The target is UDP-glucose 6-dehydrogenase from Betaproteobacteria.

Target sequence: MAVKLKTRFGDLSGRHFAVWGLAFKPNTDDMREAPSRTLIADLFAAGATVTAYDPVAMDEARRIFGDEPRLSYASNSLAALDGADALIIVTEWKEFRSVDLAAVQQRLKQPVIVDGRNLFAPDSVRGQGVEYLCIGRDSRR

Starting minibinder: SAYLSPKERKREMRKVARELKRALKEGLAKLPKMREGELERMNALMKRVDEYSDEEFAAAMENMRLMVRYANKLKNA

Backbone model:
Amino acid sequence: MAVKLKTRFGDLSGRHFAVWGLAFKPNTDDMREAPSRTLIADLFAAGATVTAYDPVAMDEARRIFGDEPRLSYASNSLAALDGADALIIVTEWKEFRSVDLAAVQQRLKQPVIVDGRNLFAPDSVRGQGVEYLCIGRDSRR
Amino acid sequence: SAYLSPKERKREMRKVARELKRALKEGLAKLPKMREGELERMNALMKRVDEYSDEEFAAAMENMRLMVRYANKLKNA
Repeated sequence: MAVKLKTRFGDLSGRHFAVWGLAFKPNTDDMREAPSRTLIADLFAAGATVTAYDPVAMDEARRIFGDEPRLSYASNSLAALDGADALIIVTEWKEFRSVDLAAVQQRLKQPVIVDGRNLFAPDSVRGQGVEYLCIGRDSRR
Repeated sequence: SAYLSPKERKREMRKVARELKRALKEGLAKLPKMREGELERMNALMKRVDEYSDEEFAAAMENMRLMVRYANKLKNA
């Protein structure tokens, strides 16, 4: 995932990312094998910072990461977007599927979604003027 | 905090933002890209303060104060 971000944004040093999802899967706070942990560590190693939102797992993340100022927490999914270079989605929470894409455009610095869970149809998102990157295969659409 | 008027919220956030700006310039002097990125994010939050709910405002303030502590730690290391 960080490689795809570097391809799109170049040097990630000083960039800020919104991350939706921390839990391993929906309806749990379990983060033991959650891909969010690897993603966030890789972003920090690249010199980026993160604001995260998860409807359930933010207290567990606070326990795991401790007093980590490179990781901020938002009270809701849209507030996480403020000041971010892109939105990255790593847990397929049902509420993320119904997001208001106009609000995403308004709050992100650039309307870019990196979807690690294939929540959206790419053409539907792109048809609303949002750049959409699927992890693994979809880099050229 | 939770019961501040919009005007009082702006005042409090500007106060912490000024402290953060100083802390970043001193503590992240050798990390210019991170320093500038955090300043840019701080400014983005300030532009939306009038739109924040009580919970959003409290979270933004907490996150800014954490970064102040971090930058001050790096200055003194």

Every structure and outcome here is a computed prediction, and none comes from a lab measurement.

## Variant 1: Tyr52 and Leu66

Swapping Tyr52 to Met and Leu66 to Val yields a much looser predicted binder than the parent (the best design so far, here the starting one). In the parent, Tyr52 hydrogen-bonds to the target's Asp82 and Leu66 rests against its Pro69. Methionine has no hydroxyl and valine has less reach, but the variant finds no reliable placement, so either could be responsible.

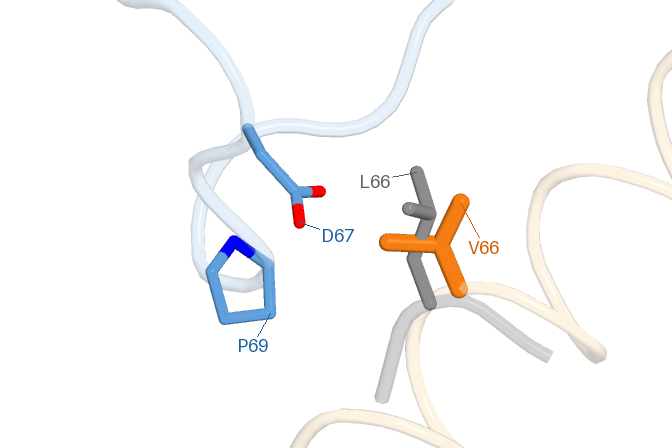
Leu66 to Val near Asp67 and Pro69, with the old side chain gray, the new one orange and target residues blue. Each close-up shows one of several predicted models, with close polar atoms joined by dashes; the text follows the consensus of the predictions, so the two can differ.

## Variant 2: Ala44

Ala44 to Arg: a far worse binder, by prediction. Alanine only grazes the target's Gly83, while arginine presses against both Gly83 and Lys109. Putting a bulky positive group beside a lysine may be costly, and the binder's Asn63 also loses its hydrogen bond to the backbone of the target's Tyr73.

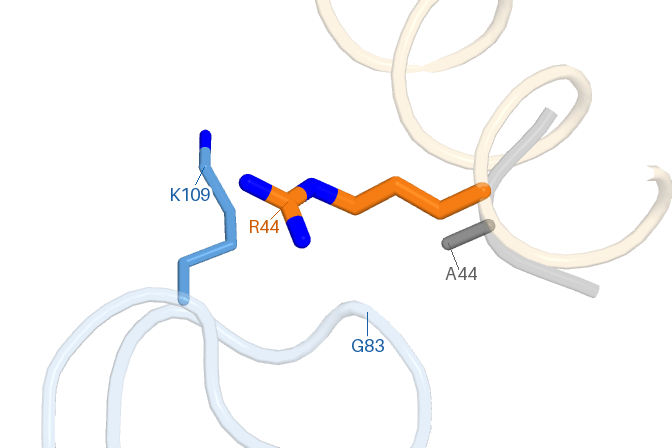
Ala44 to Arg, with the target's Gly83 and Lys109.

## Variant 3: Asn63

For the Asn63 to Gln variant, the predicted strength of binding grows. The longer amide stays against the target's Ser72 but gives up the backbone bond to Tyr73. Nearby, the binder's Tyr70 gains contact with the target's Arg70, while its Met67 leaves the target's Pro69. The helix may be settling more comfortably, though this trade doesn't clearly explain the gain. Gln63 joins the parent.

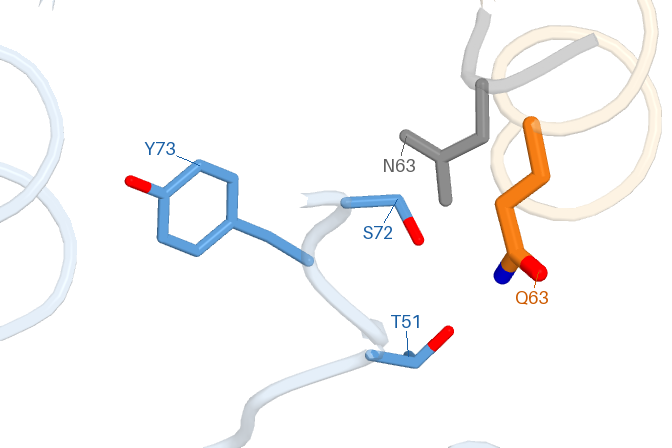
Asn63 to Gln, with the target's Thr51, Ser72 and Tyr73.

## Variant 4: Tyr52 and Glu62

The short version for Tyr52 to Gly plus Glu62 to Lys: much worse predicted binding. No convincing complex emerges. Glycine cannot bond to the target's Asp82 as tyrosine does, and lysine reverses a charge that lightly touches the target's Arg62. Either change could hurt.

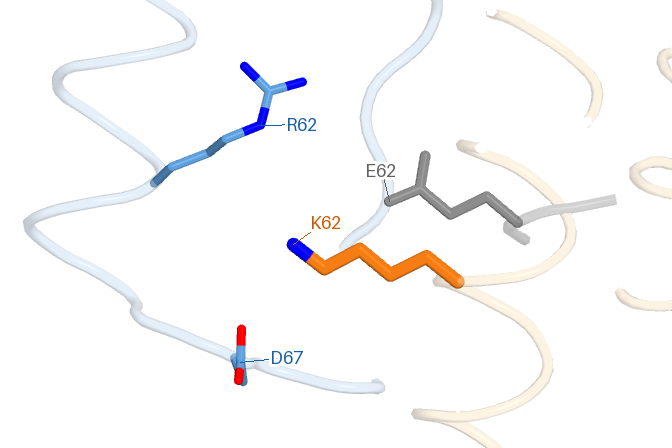
Glu62 to Lys, with the target's Arg62 and Asp67.

## Variant 5: Glu38 and Tyr70

Glu38 to Pro and Tyr70 to Met together give a far looser modelled binder, with no dependable pose. The parent's Glu38 hydrogen-bonds to the target's Thr49, and its Tyr70 lies against the target's Pro69 and Arg70. Proline may distort the second helix, while methionine lacks tyrosine's flat packing face.

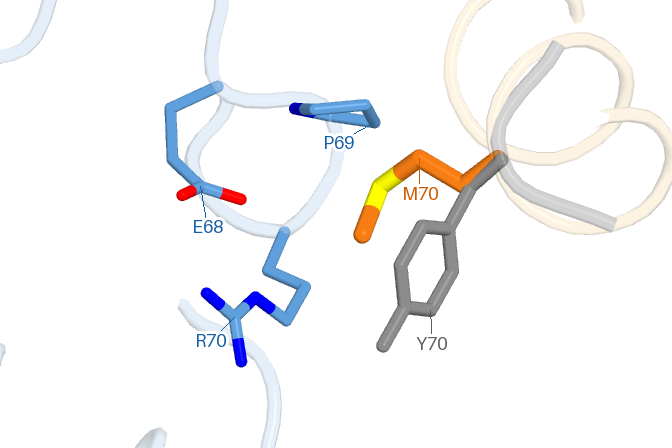
Tyr70 to Met, overlaid on the parent's pose, with the target's Glu68, Pro69 and Arg70.

## Variant 6: Met34 and Arg48

Met34 to Ser with Arg48 to Tyr: a much worse predicted binder. In the parent, Met34 covers the target's Gly47, and Arg48 forms a salt bridge with its Asp82. The pair of swaps removes both a greasy side chain and a charge, and the binder's position becomes uncertain.

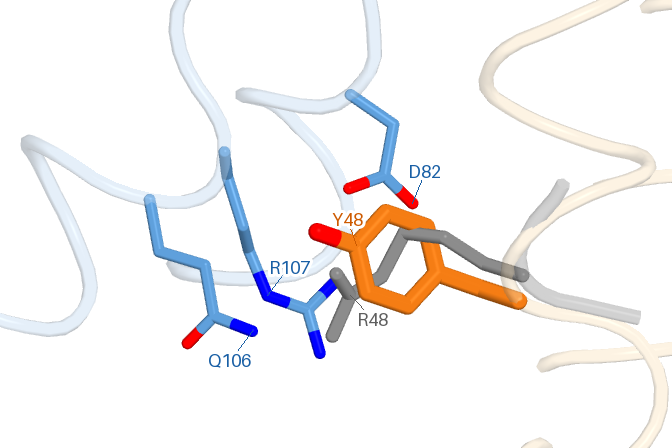
Arg48 to Tyr, with the target's Asp82, Gln106 and Arg107.

## Variant 7: Lys33 and Met34

With Lys33 to Arg and Met34 to Asn, the computed strength of binding shrinks sharply. Arginine could in principle keep lysine's salt bridge to the target's Asp11, and asparagine is a polar substitute for the methionine on its Gly47. Without a trustworthy pose, their effects cannot be separated.

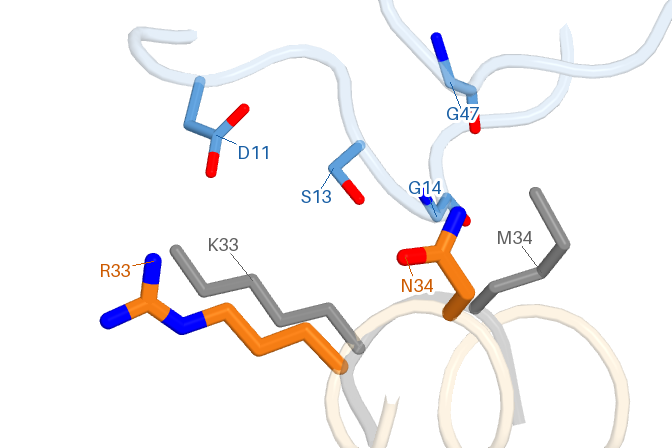
Lys33 to Arg and Met34 to Asn, overlaid on the parent's pose, with the target's Asp11, Ser13, Gly14 and Gly47.

## Variant 8: Arg41 and Tyr70

The short version for Arg41 to Asp plus Tyr70 to Thr: binding is predicted to be far weaker. The parent's Arg41 lies along the target's His16 and Gly83, and its Tyr70 along Pro69 and Arg70. Both replacements are much smaller, so lost packing may be why no clear binding mode appears.

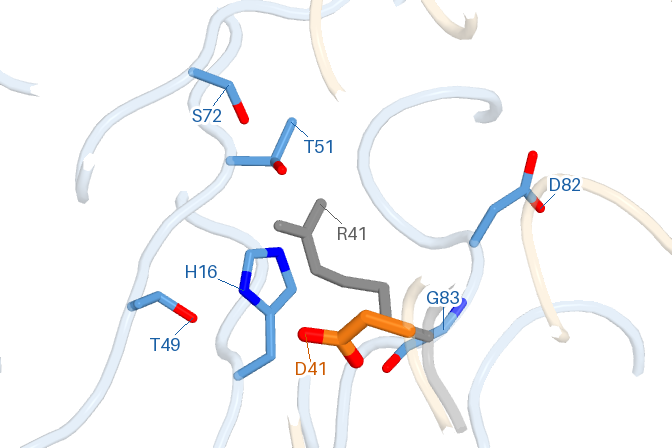
Arg41 to Asp, overlaid on the parent's pose, with target residues including His16, Asp82 and Gly83.

## Variant 9: Ala44

Ala44 to Arg, now applied to the Gln63 parent, yields a much looser predicted binder. Arginine again reaches past alanine's light touch on the target's Gly83 to meet Lys109. The binder's Glu40 gains packing against that lysine, but crowding or charge repulsion seems to outweigh the extra contact.

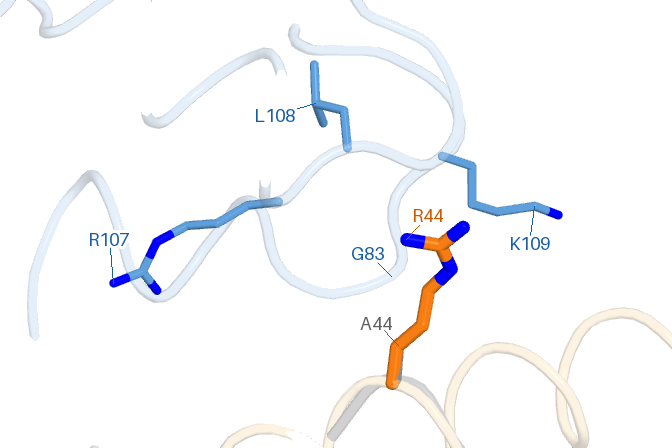
Ala44 to Arg, with the target's Gly83, Arg107, Leu108 and Lys109.

## Variant 10: Met34 and Glu55

Met34 to Leu with Glu55 to Asp: a better binder, as modelled. Position 34 stays hydrophobic but moves its contact from the target's Gly47 to Gly14, where the lack of a side chain may let leucine sit close. Position 55 just brushes the target's Ser75 before and after. Neither swap can be credited alone, and both enter the parent.

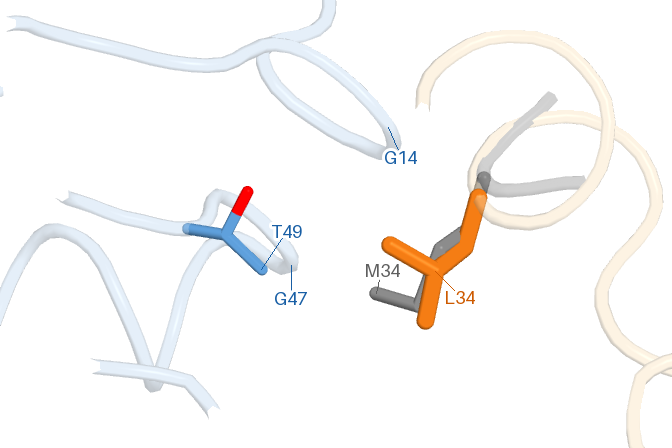
Met34 to Leu, with the target's Gly14, Gly47 and Thr49.

## Variant 11: Asp55

For the Asp55 to Lys variant, the expected strength of binding rises. Lysine, like aspartate, only skims the target's Ser75, although the binder's Tyr70 now also reaches the target's Thr49. The local contacts don't explain the gain. It may be indirect, since lysine generally suits a helix better than aspartate does. Lys55 is carried forward.

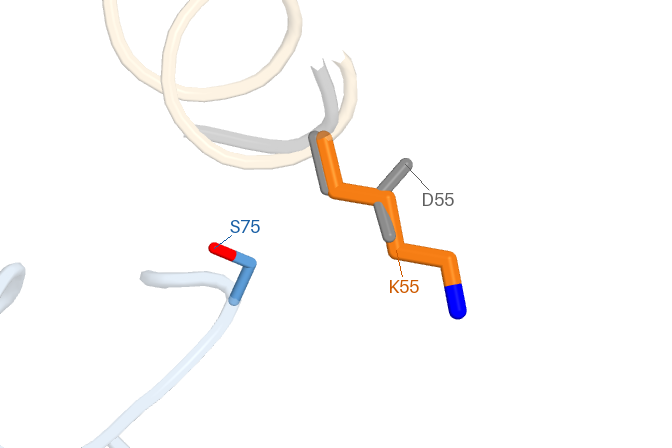
Asp55 to Lys, with the target's Ser75.

## Variant 12: Arg48

The short version for Arg48 to Lys: binding is expected to be much worse. Arginine pairs with the target's Asp82 and leans on its Arg107 despite their like charges. Lysine pairs with Asp11 instead, in a different pose that also loses the salt bridge from the binder's Glu62 to the target's Arg62. Charge alone seems insufficient here, and arginine's reach and broad, flat tip probably matter.

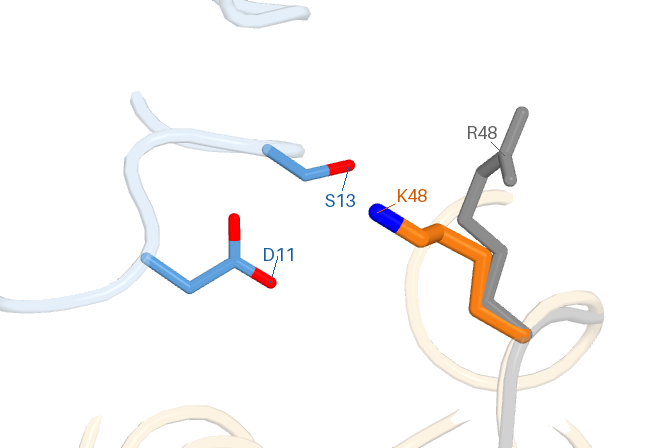
Arg48 to Lys, with the parent overlaid on the new pose and the target's Asp11 and Ser13.

## Variant 13: Leu66

Leu66 to Ser yields a binder predicted to be about equivalent to the parent. Leucine sits against the target's Pro69 and Ser72, which serine hardly reaches, and the binder's Arg41 slips off the target's Gly83. These contacts apparently contribute little. The parent keeps Leu66.

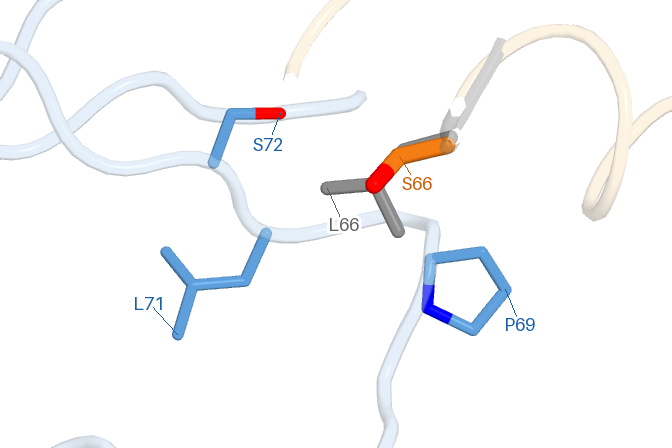
Leu66 to Ser, with the target's Pro69, Leu71 and Ser72.

## Variant 14: Tyr52 and Ala59

Tyr52 to His with Ala59 to Gln: a far worse binder in the prediction. Where alanine has only a glancing contact, glutamine bonds to the backbone of the target's Tyr73 and nestles against Tyr73 and Ala74. Histidine, however, loses tyrosine's bond to the target's Asp82 and finds no stable partner. That loss is a plausible cause, but Gln59 may contribute too.

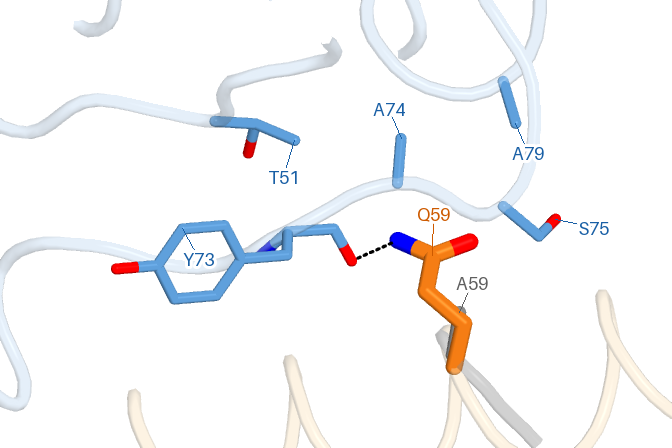
Ala59 to Gln, with target residues including Tyr73, Ala74 and Ser75.

## Variant 15: Leu34

For the Leu34 to Asn variant, the predicted strength of binding falls steeply. Leucine's contact with the target's Gly14 disappears, and the binder shifts, leaving asparagine faintly touching Asp82. The binder's Lys33 and Glu62 lose their salt bridges to the target's Asp11 and Arg62. A hydrophobic side chain here appears to help hold the whole pose.

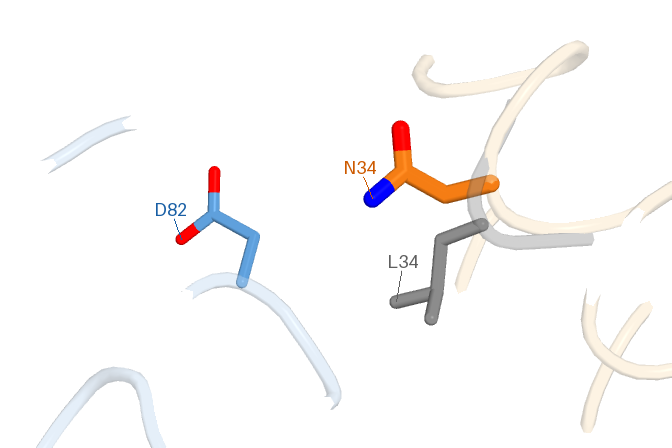
Leu34 to Asn, with the parent overlaid on the new pose and the target's Asp82.

## Variant 16: Tyr52

The short version for Tyr52 to Trp: far worse modelled binding, with no credible placement on the target. Tryptophan is aromatic but bulkier, and lacks the hydroxyl that bonds to the target's Asp82. This lone swap suggests that tyrosine's particular shape and hydroxyl matter, which fits the results with Met, Gly and His.

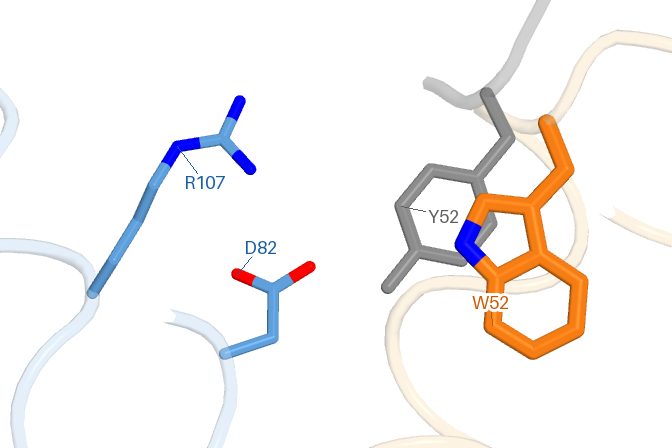
Tyr52 to Trp, with the target's Asp82 and Arg107.

## What this target wants

The best design is variant 11, which carries Met34 to Leu, Glu55 to Lys and Asn63 to Gln. Its interface is confidently modelled, and it is predicted to bind far better than the starting design.

Final sequence: SAYLSPKERKREMRKVARELKRALKEGLAKLPKLREGELERMNALMKRVDEYSDKEFAAAMEQMRLMVRYANKLKNA

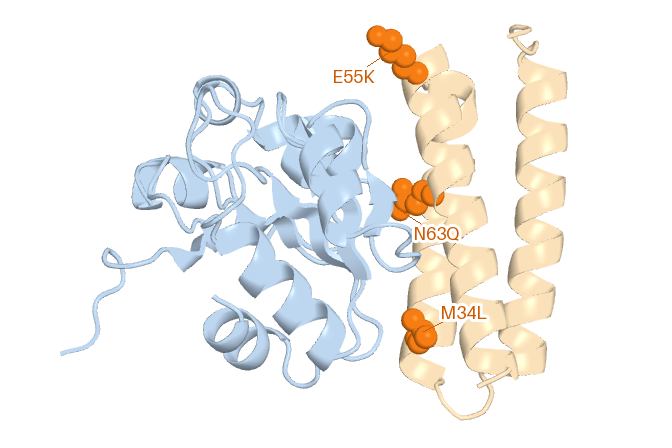
The final complex, with the target pale blue, the binder pale orange and side chains that differ from the start as orange spheres.

The predictions favor a binder that holds the target's Asp82 with both Arg48 and Tyr52, and sets a hydrophobic residue at position 34, such as leucine against the target's Gly14. Even similar replacements, Lys48 and Trp52, fare badly. Gln63, which hydrogen-bonds to the target's Thr51 in the final model, is preferred to asparagine, and Lys55 to aspartate.

Around this core, the binder's Lys33, Glu40, Glu62 and Arg69 form salt bridges with the target's Asp11, Lys109, Arg62 and Asp67, respectively. The binder's Arg41 lies on the target's His16, and its Tyr70 spans the target's Thr49, Pro69 and Arg70. These look worth keeping, though none was changed on its own. Position 66 tolerates serine. The predictions argue against arginine at position 44, a small polar residue at 34, and any swap that gives up the grip on Asp82.